# Editing a nanobody against the response regulator CheY

Target, CheY from Alteromonadaceae: MDKLRPILVVDDVEAICTFICTVLQGNGYVHVDTAHDSAEVMSRVCRIDYQLILMDIKLPKVDGLELLSILHDEIPDAKIVMCSADTSEETVNLAYEIGAVGFLEKPVTPMSLLSLMERL

Starting nanobody (VHH): QVQLVESGGGSVQAGGSLRLSCAASGSIFLHRVIGWFRQAPGKEREGVAALEVEGGSTYYADSVKGRFTVSLDNAKNTVYLQMNSLKPEDTALYYCAARGIRGTDWLSPKDYAYWGQGTQVTVSA

Folding the sequences together gives this model.
């Protein structure tokens, strides 16, 4: 991933967003934004061309897989990685079928996150 | 998946009223501009009215100002078009649409990403 291009981290838990941002920023990613719900996601993506969106499947009032479908349709240049504690084959396969380019098991670790960033 | 379903169309005499409904599915509805469009036979689809769901801002085509009102029921994810003082020239197939994430114009069809199937409004002289 390009260290100068913007990344969006989406999780309703502030501590998880802060952790992921800290790991990325500690590794030279200079522009990392957060969103805690679908309203903030939409506010961000209408204004900024993100290279990568790291998005929790479980968000308040919204199915993260539904949001994945919408973002994939309307901003196809952004890479979208889903984050979830649910690693069932059905969930993972559905995320990739919709358009995700990666999947992170929660809890996210520095190793798993940075390894993903290298593969992307 | 965003789906939009219009209802409330029908036939009415000139001077009458109708209320169209646009029921939206999907969690993202609340962050959209929802527009009403119409297409009369042999004409191009034209914008009628639009509402920014989150902020409540509205915009109207000049031809309908003062006669049509767009409103929102947040609890039902439903946008309404109240059409009063209807004229024969209002006869058209009416569409509800959601503006794309990157759309900027209130009433340009090209800025809208999701469309309903339409509901017919017929106004007799």
């Amino acid at each position: 991933m390009d260290k100068l291009r913007p990344i969006l981290v989406v999780d309703d838990v502030e501590a998880i967003c802060t952790f992921i941002c800290t790991v990325l920023q500690g590794n030279g990613y200079v522009h990392v934004d957060t969103a805690h719900d679908s309203a903030e996601v939409m506010s961000r993506v209408c204004r900024i061309d993100y290279q990568l969106i790291l998005m929790d499947i479980k968000l308040p009032k919204v199915d993260g897989l539904e949001l994945l479908s919408i973002l994939h349709d309307e901003i196809p240049d952004a890479k979208i990685v889903m984050c979830s504690a649910d690693t069932s084959e059905e969930t993972v396969n559905l995320a990739y079928e919709i358009g995700a380019v990666g999947f992170l098991e929660k809890p996210v670790t520095p190793m798993s996150l940075l390894s993903l960033m290298e593969r992307l | 998946q965003v789906q939009l379903v219009e209802s409330g169309g029908g036939s009415v005499q000139a001077g009458g009223s109708l209320r169209l409904s646009c029921a939206a599915s999907g969690s993202i509805f609340l962050h959209r501009v929802i527009g009403w469009f119409r297409q009369a036979p042999g004409k191009e689809r034209e914008g009628v009215a639009a509402l920014e769901v989150e902020g409540g801002s509205t915009y109207y085509a000049d031809s309908v100002k003062g006669r049509f009102t767009v409103s929102l029921d947040n609890a039902k994810n439903t946008v309404y078009l109240q059409m009063n003082s209807l004229k024969p020239e209002d006869t058209a197939l009416y569409y509800c649409a959601a503006r794309g994430i990157r759309g900027t114009d209130w009433l340009s069809p090209k800025d809208y990403a999701y469309w309903g199937q339409g509901t017919q409004v017929t106004v007799s002289a």

The site lay mainly on two target helices. It combined a hydrophobic patch (Met42, Val45, Cys46, Ile70) with the acidic Asp49, Asp73 and Glu74, and extended to Ser38, Ala39 and a loop carrying Lys61 and Val62. All edits were made in the binder, and numbering runs sequentially along each chain rather than by an antibody scheme. Every structure and outcome here was computed, with candidates judged on predicted interface scores and not on measured affinity.

## 1. Position 31

The first edit was histidine 31 to valine in CDR1. The histidine had hydrogen-bonded to target Ser38 and rested against Ala39 and Met42. The candidate was far inferior by the score and was discarded. It had no reliable placement on the target, so new contacts could not be read; the short, branched valine may have fitted this surface poorly.

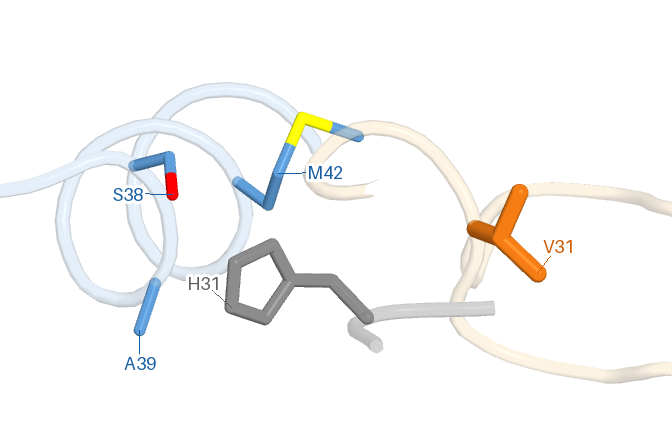
Histidine 31 to valine, overlaid on the earlier pose, with the old side chain gray, the new one orange, and target Ser38, Ala39 and Met42 blue. Throughout, dashed lines are the polar contacts of just the one model drawn; the description keeps to bonds found in a majority of the models.

## 2. Positions 54, 101 and 107

Glutamate 54 to tyrosine in CDR2 accompanied isoleucine 101 to valine and leucine 107 to aspartate in CDR3. Glu54 had grazed target Ala39, Ile101 had contacted target Met42, Val45, Cys46 and Glu74, and Leu107 had no lasting partner. The modelled interface improved, and all three edits were carried forward.

Tyr54 hydrogen-bonded to target Ser38 and lay against Ala39, Val101 kept target Met42 and Glu74, and Asp107 stayed free. The binder shifted, exchanging contacts at its Ile28 and His31 for hydrogen bonds from Ser27 and the Phe29 backbone. The tyrosine plausibly helped, although no edit was isolated.

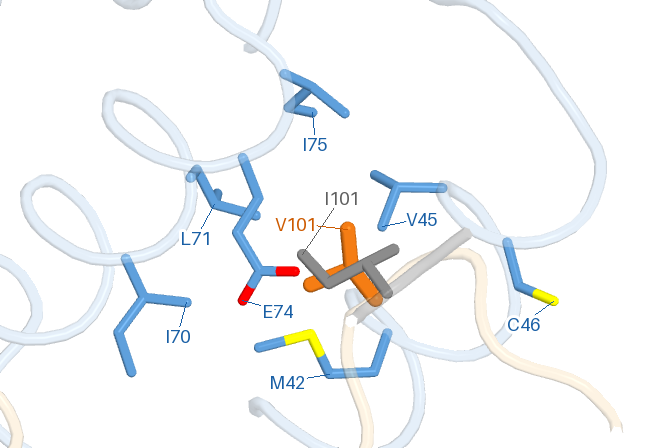
Isoleucine 101 to valine, with target Met42, Val45, Cys46 and Glu74.

## 3. Position 113

Alanine 113 to tyrosine enlarged a CDR3 residue that had only brushed target Glu74. The edit was predicted to diminish binding greatly and was dropped. Tyr113 settled against target Glu74, while binder Tyr114 lost its hydrogen bond and packing there and moved to target Ile70. The new ring apparently displaced its neighbour without a replacement bond forming.

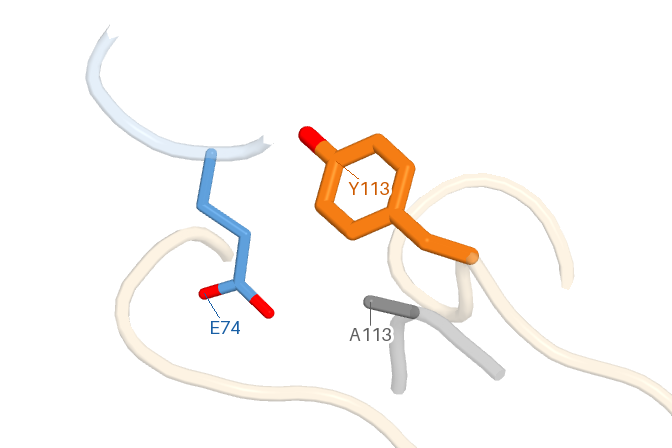
Alanine 113 to tyrosine, beside target Glu74.

## 4. Position 102

Arginine 102 to serine shortened a CDR3 side chain that had leaned on target Ile75. The modelled interface deteriorated sharply, so arginine stayed. Ser102 made no persistent contact, probably for lack of reach, and a positive charge near an acidic surface was also lost.

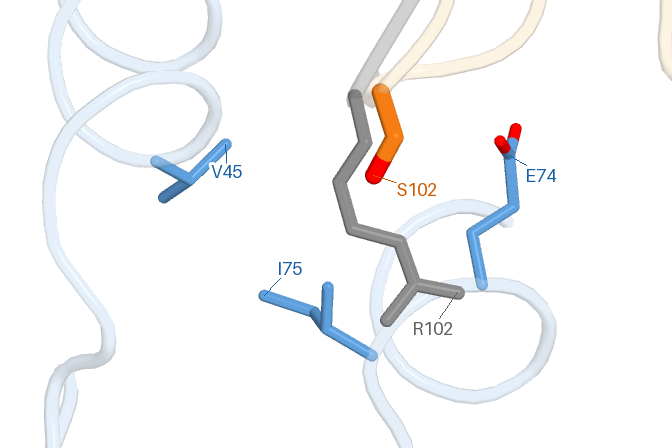
Arginine 102 to serine, with target Val45, Glu74 and Ile75.

## 5. Positions 54 and 101

Tyrosine 54 to leucine was paired with valine 101 to isoleucine. The tyrosine had engaged target Ser38 and Ala39, and the valine target Met42 and Glu74. By the score, the pair was far inferior to the best design so far. Ile101 regained target Val45 and Cys46, but Leu54 held nothing steadily. Binder Val2 and Ser27 lost contacts as His31 and Arg32 gained some. Removing the aromatic ring may have outweighed the added packing.

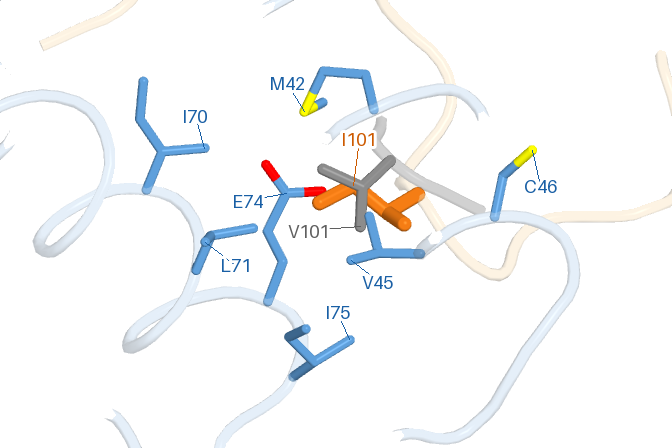
Valine 101 to isoleucine, with target Met42, Val45, Cys46 and Glu74.

## 6. Positions 27, 100 and 102

The edits were serine 27 to threonine, glycine 100 to histidine and arginine 102 to tyrosine. On the target, the serine had touched Lys61 and Val62, the glycine marginally Glu74, and the arginine Ile75. Predicted binding was greatly diminished, and no dependable binding mode emerged. Crowding at position 100 or loss of the arginine could have contributed.

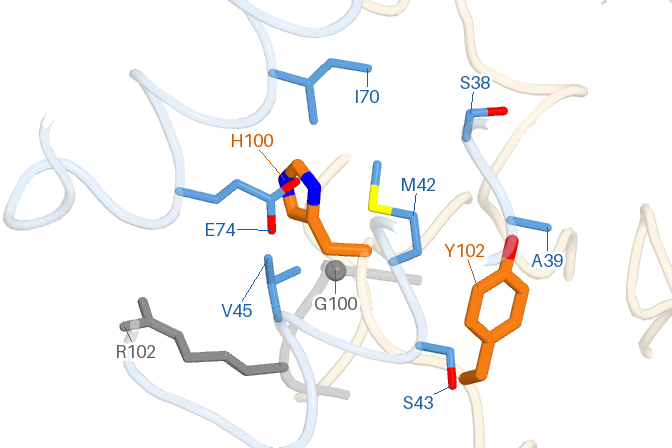
Arginine 102 to tyrosine and glycine 100 to histidine, overlaid on the earlier pose near target Met42, Val45 and Glu74.

## 7. Position 30

Leucine 30 to tryptophan altered a CDR1 residue nestled among target Val62, Glu66, Leu67 and Ile70. This candidate proved far inferior by the score and could not be placed with confidence. The indole was probably too bulky for the space that leucine had filled.

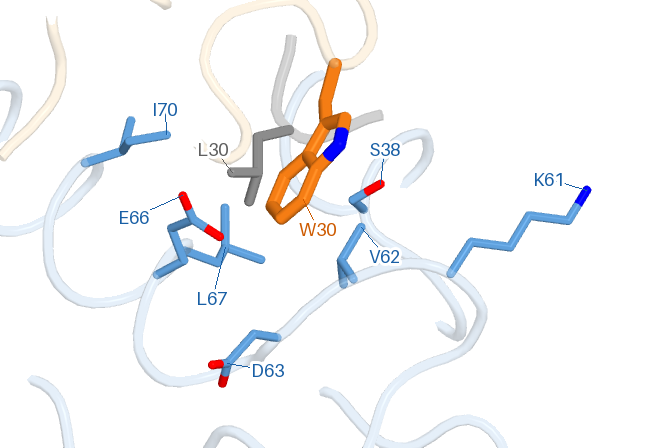
Leucine 30 to tryptophan, among target Val62, Glu66, Leu67 and Ile70.

## 8. Positions 102 and 114

Arginine 102 to glycine came with tyrosine 114 to alanine. The arginine had contacted target Ile75, and the tyrosine had hydrogen-bonded to target Glu74. The modelled interface deteriorated severely, leaving the binder's position uncertain. Truncating both side chains presumably removed too much of the CDR3 contact surface.

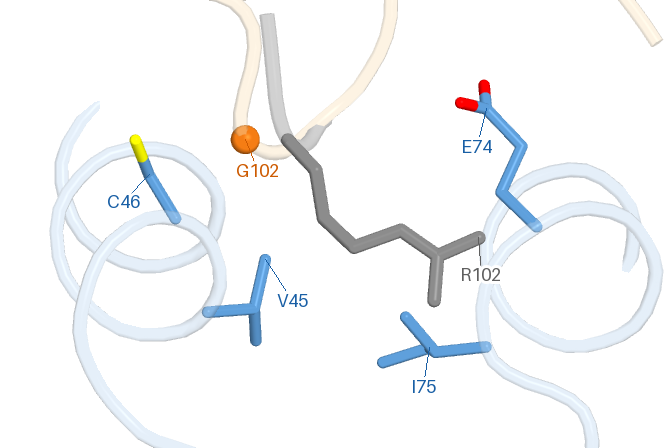
Arginine 102 to glycine, overlaid on the earlier pose near target Val45, Cys46 and Ile75.

## 9. Position 99

Arginine 99 to leucine changed a CDR3 residue with no stable target contact. The edit was predicted to boost binding and was kept. Leu99 did not engage the target either, but binder Arg102 gained a hydrogen bond to the backbone of target Val45. The effect therefore seemed indirect, perhaps acting through the shape of the loop.

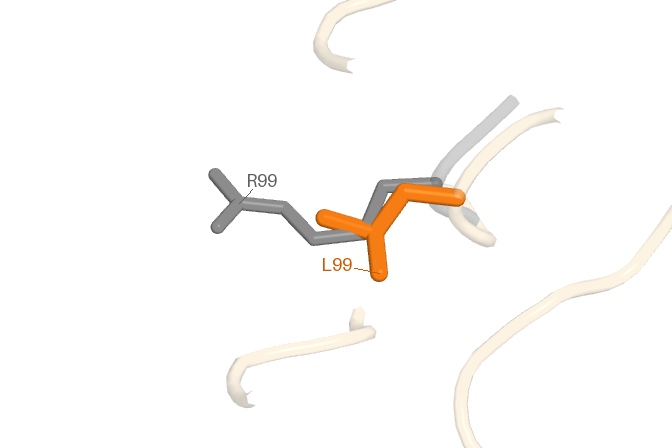
Arginine 99 to leucine, with no target residue near enough to draw.

## 10. Positions 27, 30 and 101

This candidate combined serine 27 to leucine, leucine 30 to glycine and valine 101 to proline. On the target, the serine had met Lys61 and Val62, the leucine the patch around Leu67, and the valine Met42, Val45 and Glu74. It was far inferior by the score, with no credible placement. Proline lacks an amide hydrogen and may have broken the backbone bond to target Glu74, though either CDR1 edit could also have mattered.

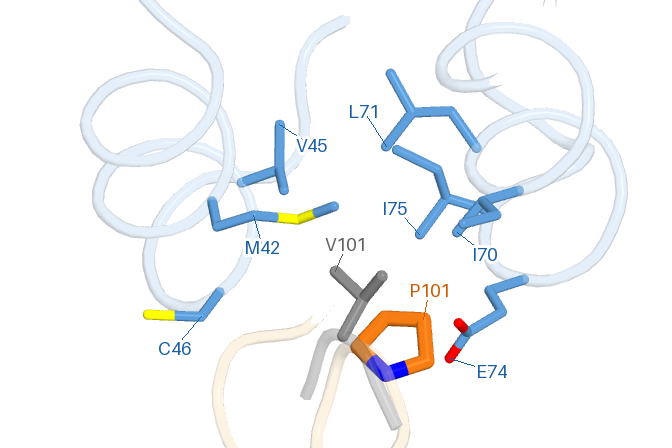
Valine 101 to proline, overlaid on the earlier pose near target Met42, Val45 and Glu74.

## 11. Position 113

Alanine 113 to tyrosine was tried again, now with binder Leu99 present and the alanine still just skimming target Glu74. This time the modelled interface improved, giving a new best design so far.

Tyr113 lay against target Asp73 and Glu74 and hydrogen-bonded to the Asp73 backbone. Binder Tyr114 again moved to target Ile70, but now also bonded to Asp73. Only position 99 distinguished this candidate from the third, suggesting that leucine there let the loop seat both rings.

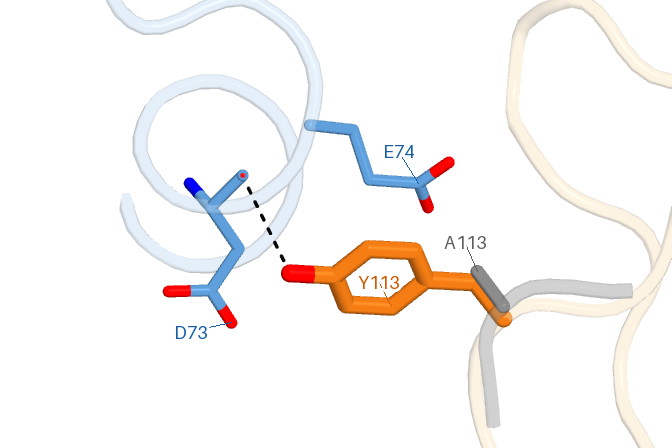
Alanine 113 to tyrosine, beside target Asp73 and Glu74.

## 12. Positions 54, 100 and 101

Tyrosine 54 to valine, glycine 100 to valine and valine 101 to arginine were made together. Their former target partners were, respectively, Ser38 and Ala39, Glu74 (faintly), and Met42 and Glu74. The set was predicted to diminish binding greatly, and no trustworthy complex formed. A long, charged arginine probably suited the hydrophobic patch poorly, but its share could not be separated.

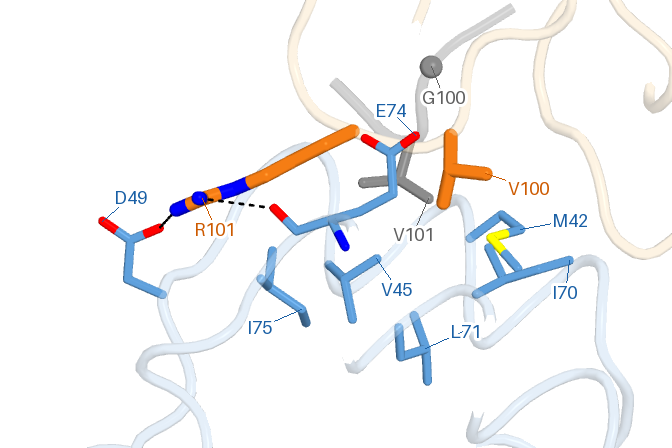
Valine 101 to arginine and glycine 100 to valine, with target Met42, Val45 and Glu74.

## 13. Positions 113 and 114

Tyrosine 113 to glutamate and tyrosine 114 to phenylalanine replaced the two residues hydrogen-bonded to target Asp73. The modelled interface deteriorated markedly, and both tyrosines were retained. Glu113 sat close to the like-charged target Glu74, which Phe114 hardly reached. Repulsion and the missing hydrogen bonds were the likely causes.

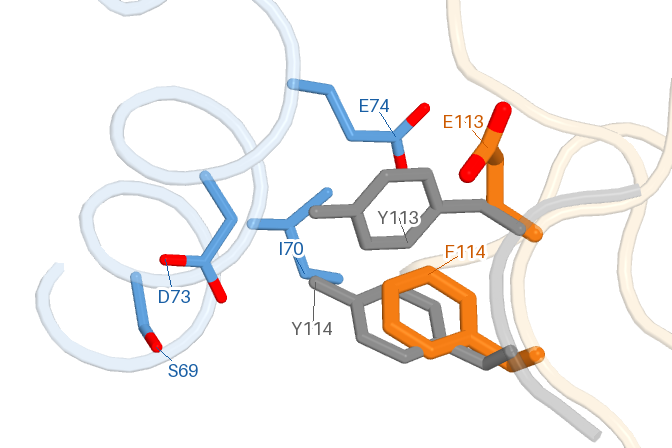
Tyrosine 113 to glutamate and tyrosine 114 to phenylalanine, with target Ile70, Asp73 and Glu74.

## 14. Positions 29, 30 and 113

The edits were phenylalanine 29 to tryptophan, leucine 30 to serine and tyrosine 113 to phenylalanine. Phe29 had contacted target Ser38 and Lys61, Leu30 the patch around target Leu67, and Tyr113 target Asp73 and Glu74. The score was essentially unchanged, and the edits were not adopted.

Trp29 preserved the earlier contacts, and Phe113 kept its packing without the hydrogen bond. Ser30 and the backbone of binder Ser27 both bonded to target Glu66, which may have offset the losses.

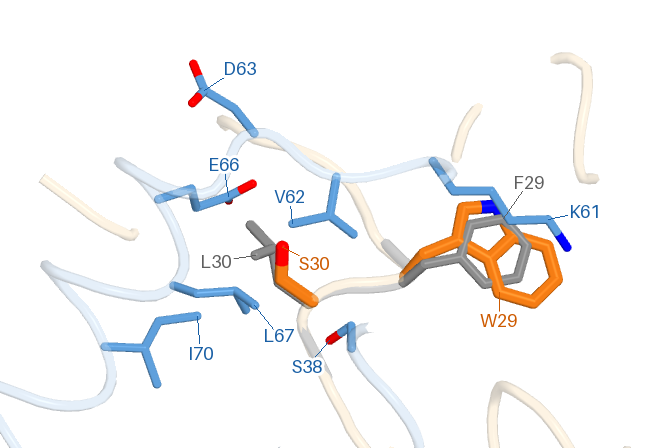
Leucine 30 to serine and phenylalanine 29 to tryptophan, with target Ser38, Lys61 and Glu66.

## 15. Position 113

Tyrosine 113 to leucine put an aliphatic side chain where the ring had covered target Asp73 and Glu74. The candidate was inferior by the score. Leu113 touched only target Glu74, and binder Tyr114 returned there from target Ile70 and Asp73. A large, flat ring seemed to matter both for its own packing and for positioning its neighbour.

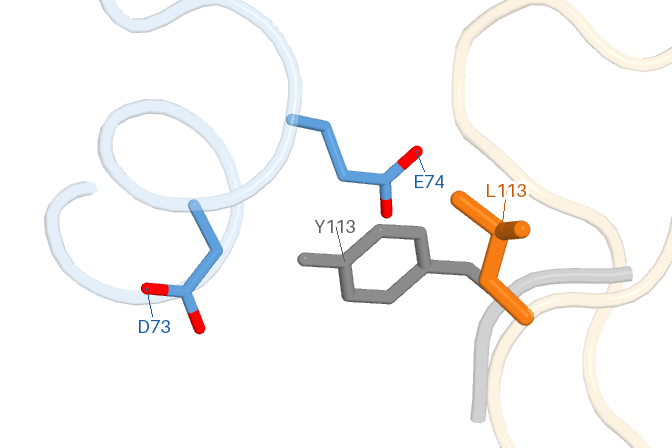
Tyrosine 113 to leucine, beside target Asp73 and Glu74.

## 16. Positions 55 and 101

Glycine 55 to aspartate in CDR2 accompanied valine 101 to isoleucine. The glycine had no regular partner, while the valine had touched target Met42 and Glu74. Together they were predicted to boost binding, and both were carried forward.

Ile101 additionally reached target Val45, Cys46 and Leu71. Asp55 made no steady contact, and binder Tyr54 lost its bond to target Ser38. Fuller hydrophobic packing was the likeliest explanation, although the aspartate was not tested alone.

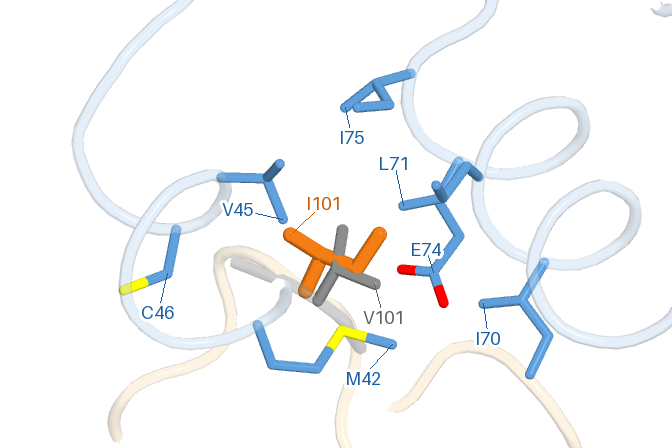
Valine 101 to isoleucine, with target Met42, Val45, Cys46 and Leu71.

## 17. Positions 26, 101 and 113

Glycine 26 to glutamate joined isoleucine 101 to methionine and tyrosine 113 to histidine. The glycine had grazed target Glu66, the isoleucine had filled the hydrophobic patch, and the tyrosine had bonded to target Asp73. A large deterioration of the modelled interface followed. Glu26 brought negative charge against target Glu66, Met101 exchanged target Cys46 for Ile70, and binder His113 and Tyr114 bonded to target Glu74 instead of Asp73. Any of these could have contributed.

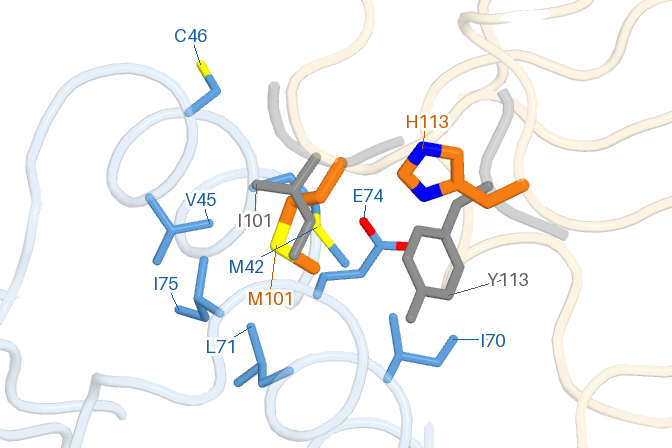
Isoleucine 101 to methionine and tyrosine 113 to histidine, with target Met42, Cys46, Ile70 and Glu74.

## 18. Positions 54, 100 and 113

The edits were tyrosine 54 to isoleucine, glycine 100 to glutamate and tyrosine 113 to alanine. On the target, these residues had respectively touched Ala39, skimmed Glu74, and covered Asp73 and Glu74. The result was far inferior by the score. The binder shifted: Ile54 kept target Ala39, Glu100 and Ala113 scarcely met target Glu74, and Tyr114 lost target Ile70 and Asp73. Removing the ring at 113 probably contributed, as may the added negative charge.

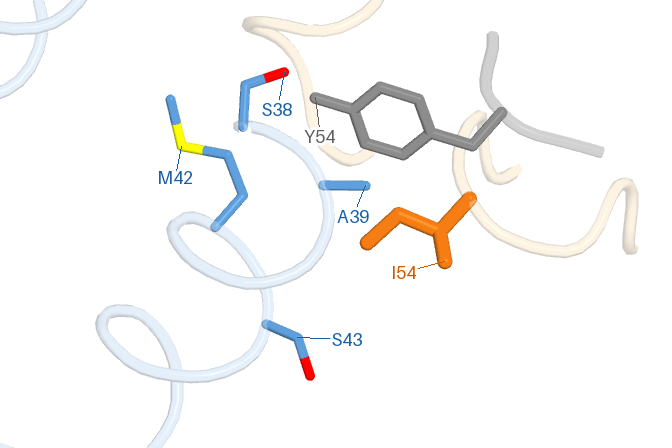
Tyrosine 54 to isoleucine, with target Ser38, Ala39 and Met42.

## The resulting design and the target's preferences

Candidate 16 was the best overall, far superior to the start by the score and with a confidently predicted interface. It carried Tyr54, Asp55, Leu99, Asp107 and Tyr113, with position 101 back at isoleucine.

Final sequence: QVQLVESGGGSVQAGGSLRLSCAASGSIFLHRVIGWFRQAPGKEREGVAALEVYDGSTYYADSVKGRFTVSLDNAKNTVYLQMNSLKPEDTALYYCAALGIRGTDWDSPKDYYYWGQGTQVTVSA

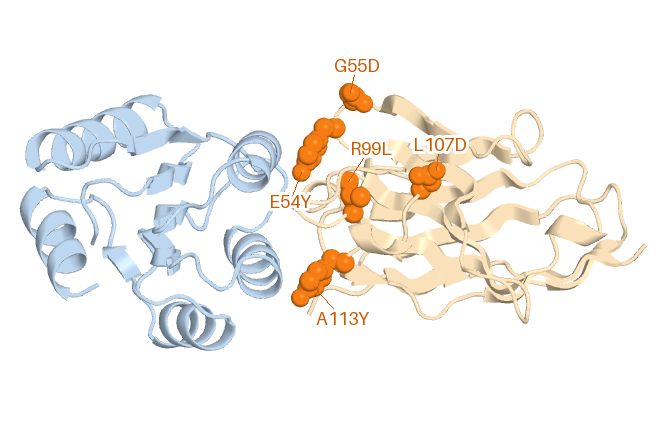
The final complex, with the target pale blue, the binder pale orange and side chains that differ from the start as orange spheres.

The predictions favored a CDR3 with isoleucine at 101, filling the target patch of Met42, Val45, Cys46 and Leu71 while its backbone bonded to Glu74. They favored arginine at 102, bonded to the target Val45 backbone and salt-bridged to Asp49, and tyrosines at 113 and 114 against target Asp73. Tyrosine at 113 helped only once leucine occupied 99.

Elsewhere, the preferred binder placed Tyr54 on target Ala39, Ser27 and Phe29 along the target loop at Lys61, and Leu30 by target Leu67 and Ile70. Serine at 30 and phenylalanine at 113 were tolerated in one combination.

The predictions disfavored tryptophan at 30, valine at 31, serine at 102 and leucine at 113. On the weaker evidence of combined edits, they also argued against replacing binder Gly100 or Tyr54, putting proline or arginine at 101, and setting acidic side chains beside target Glu66 or Glu74.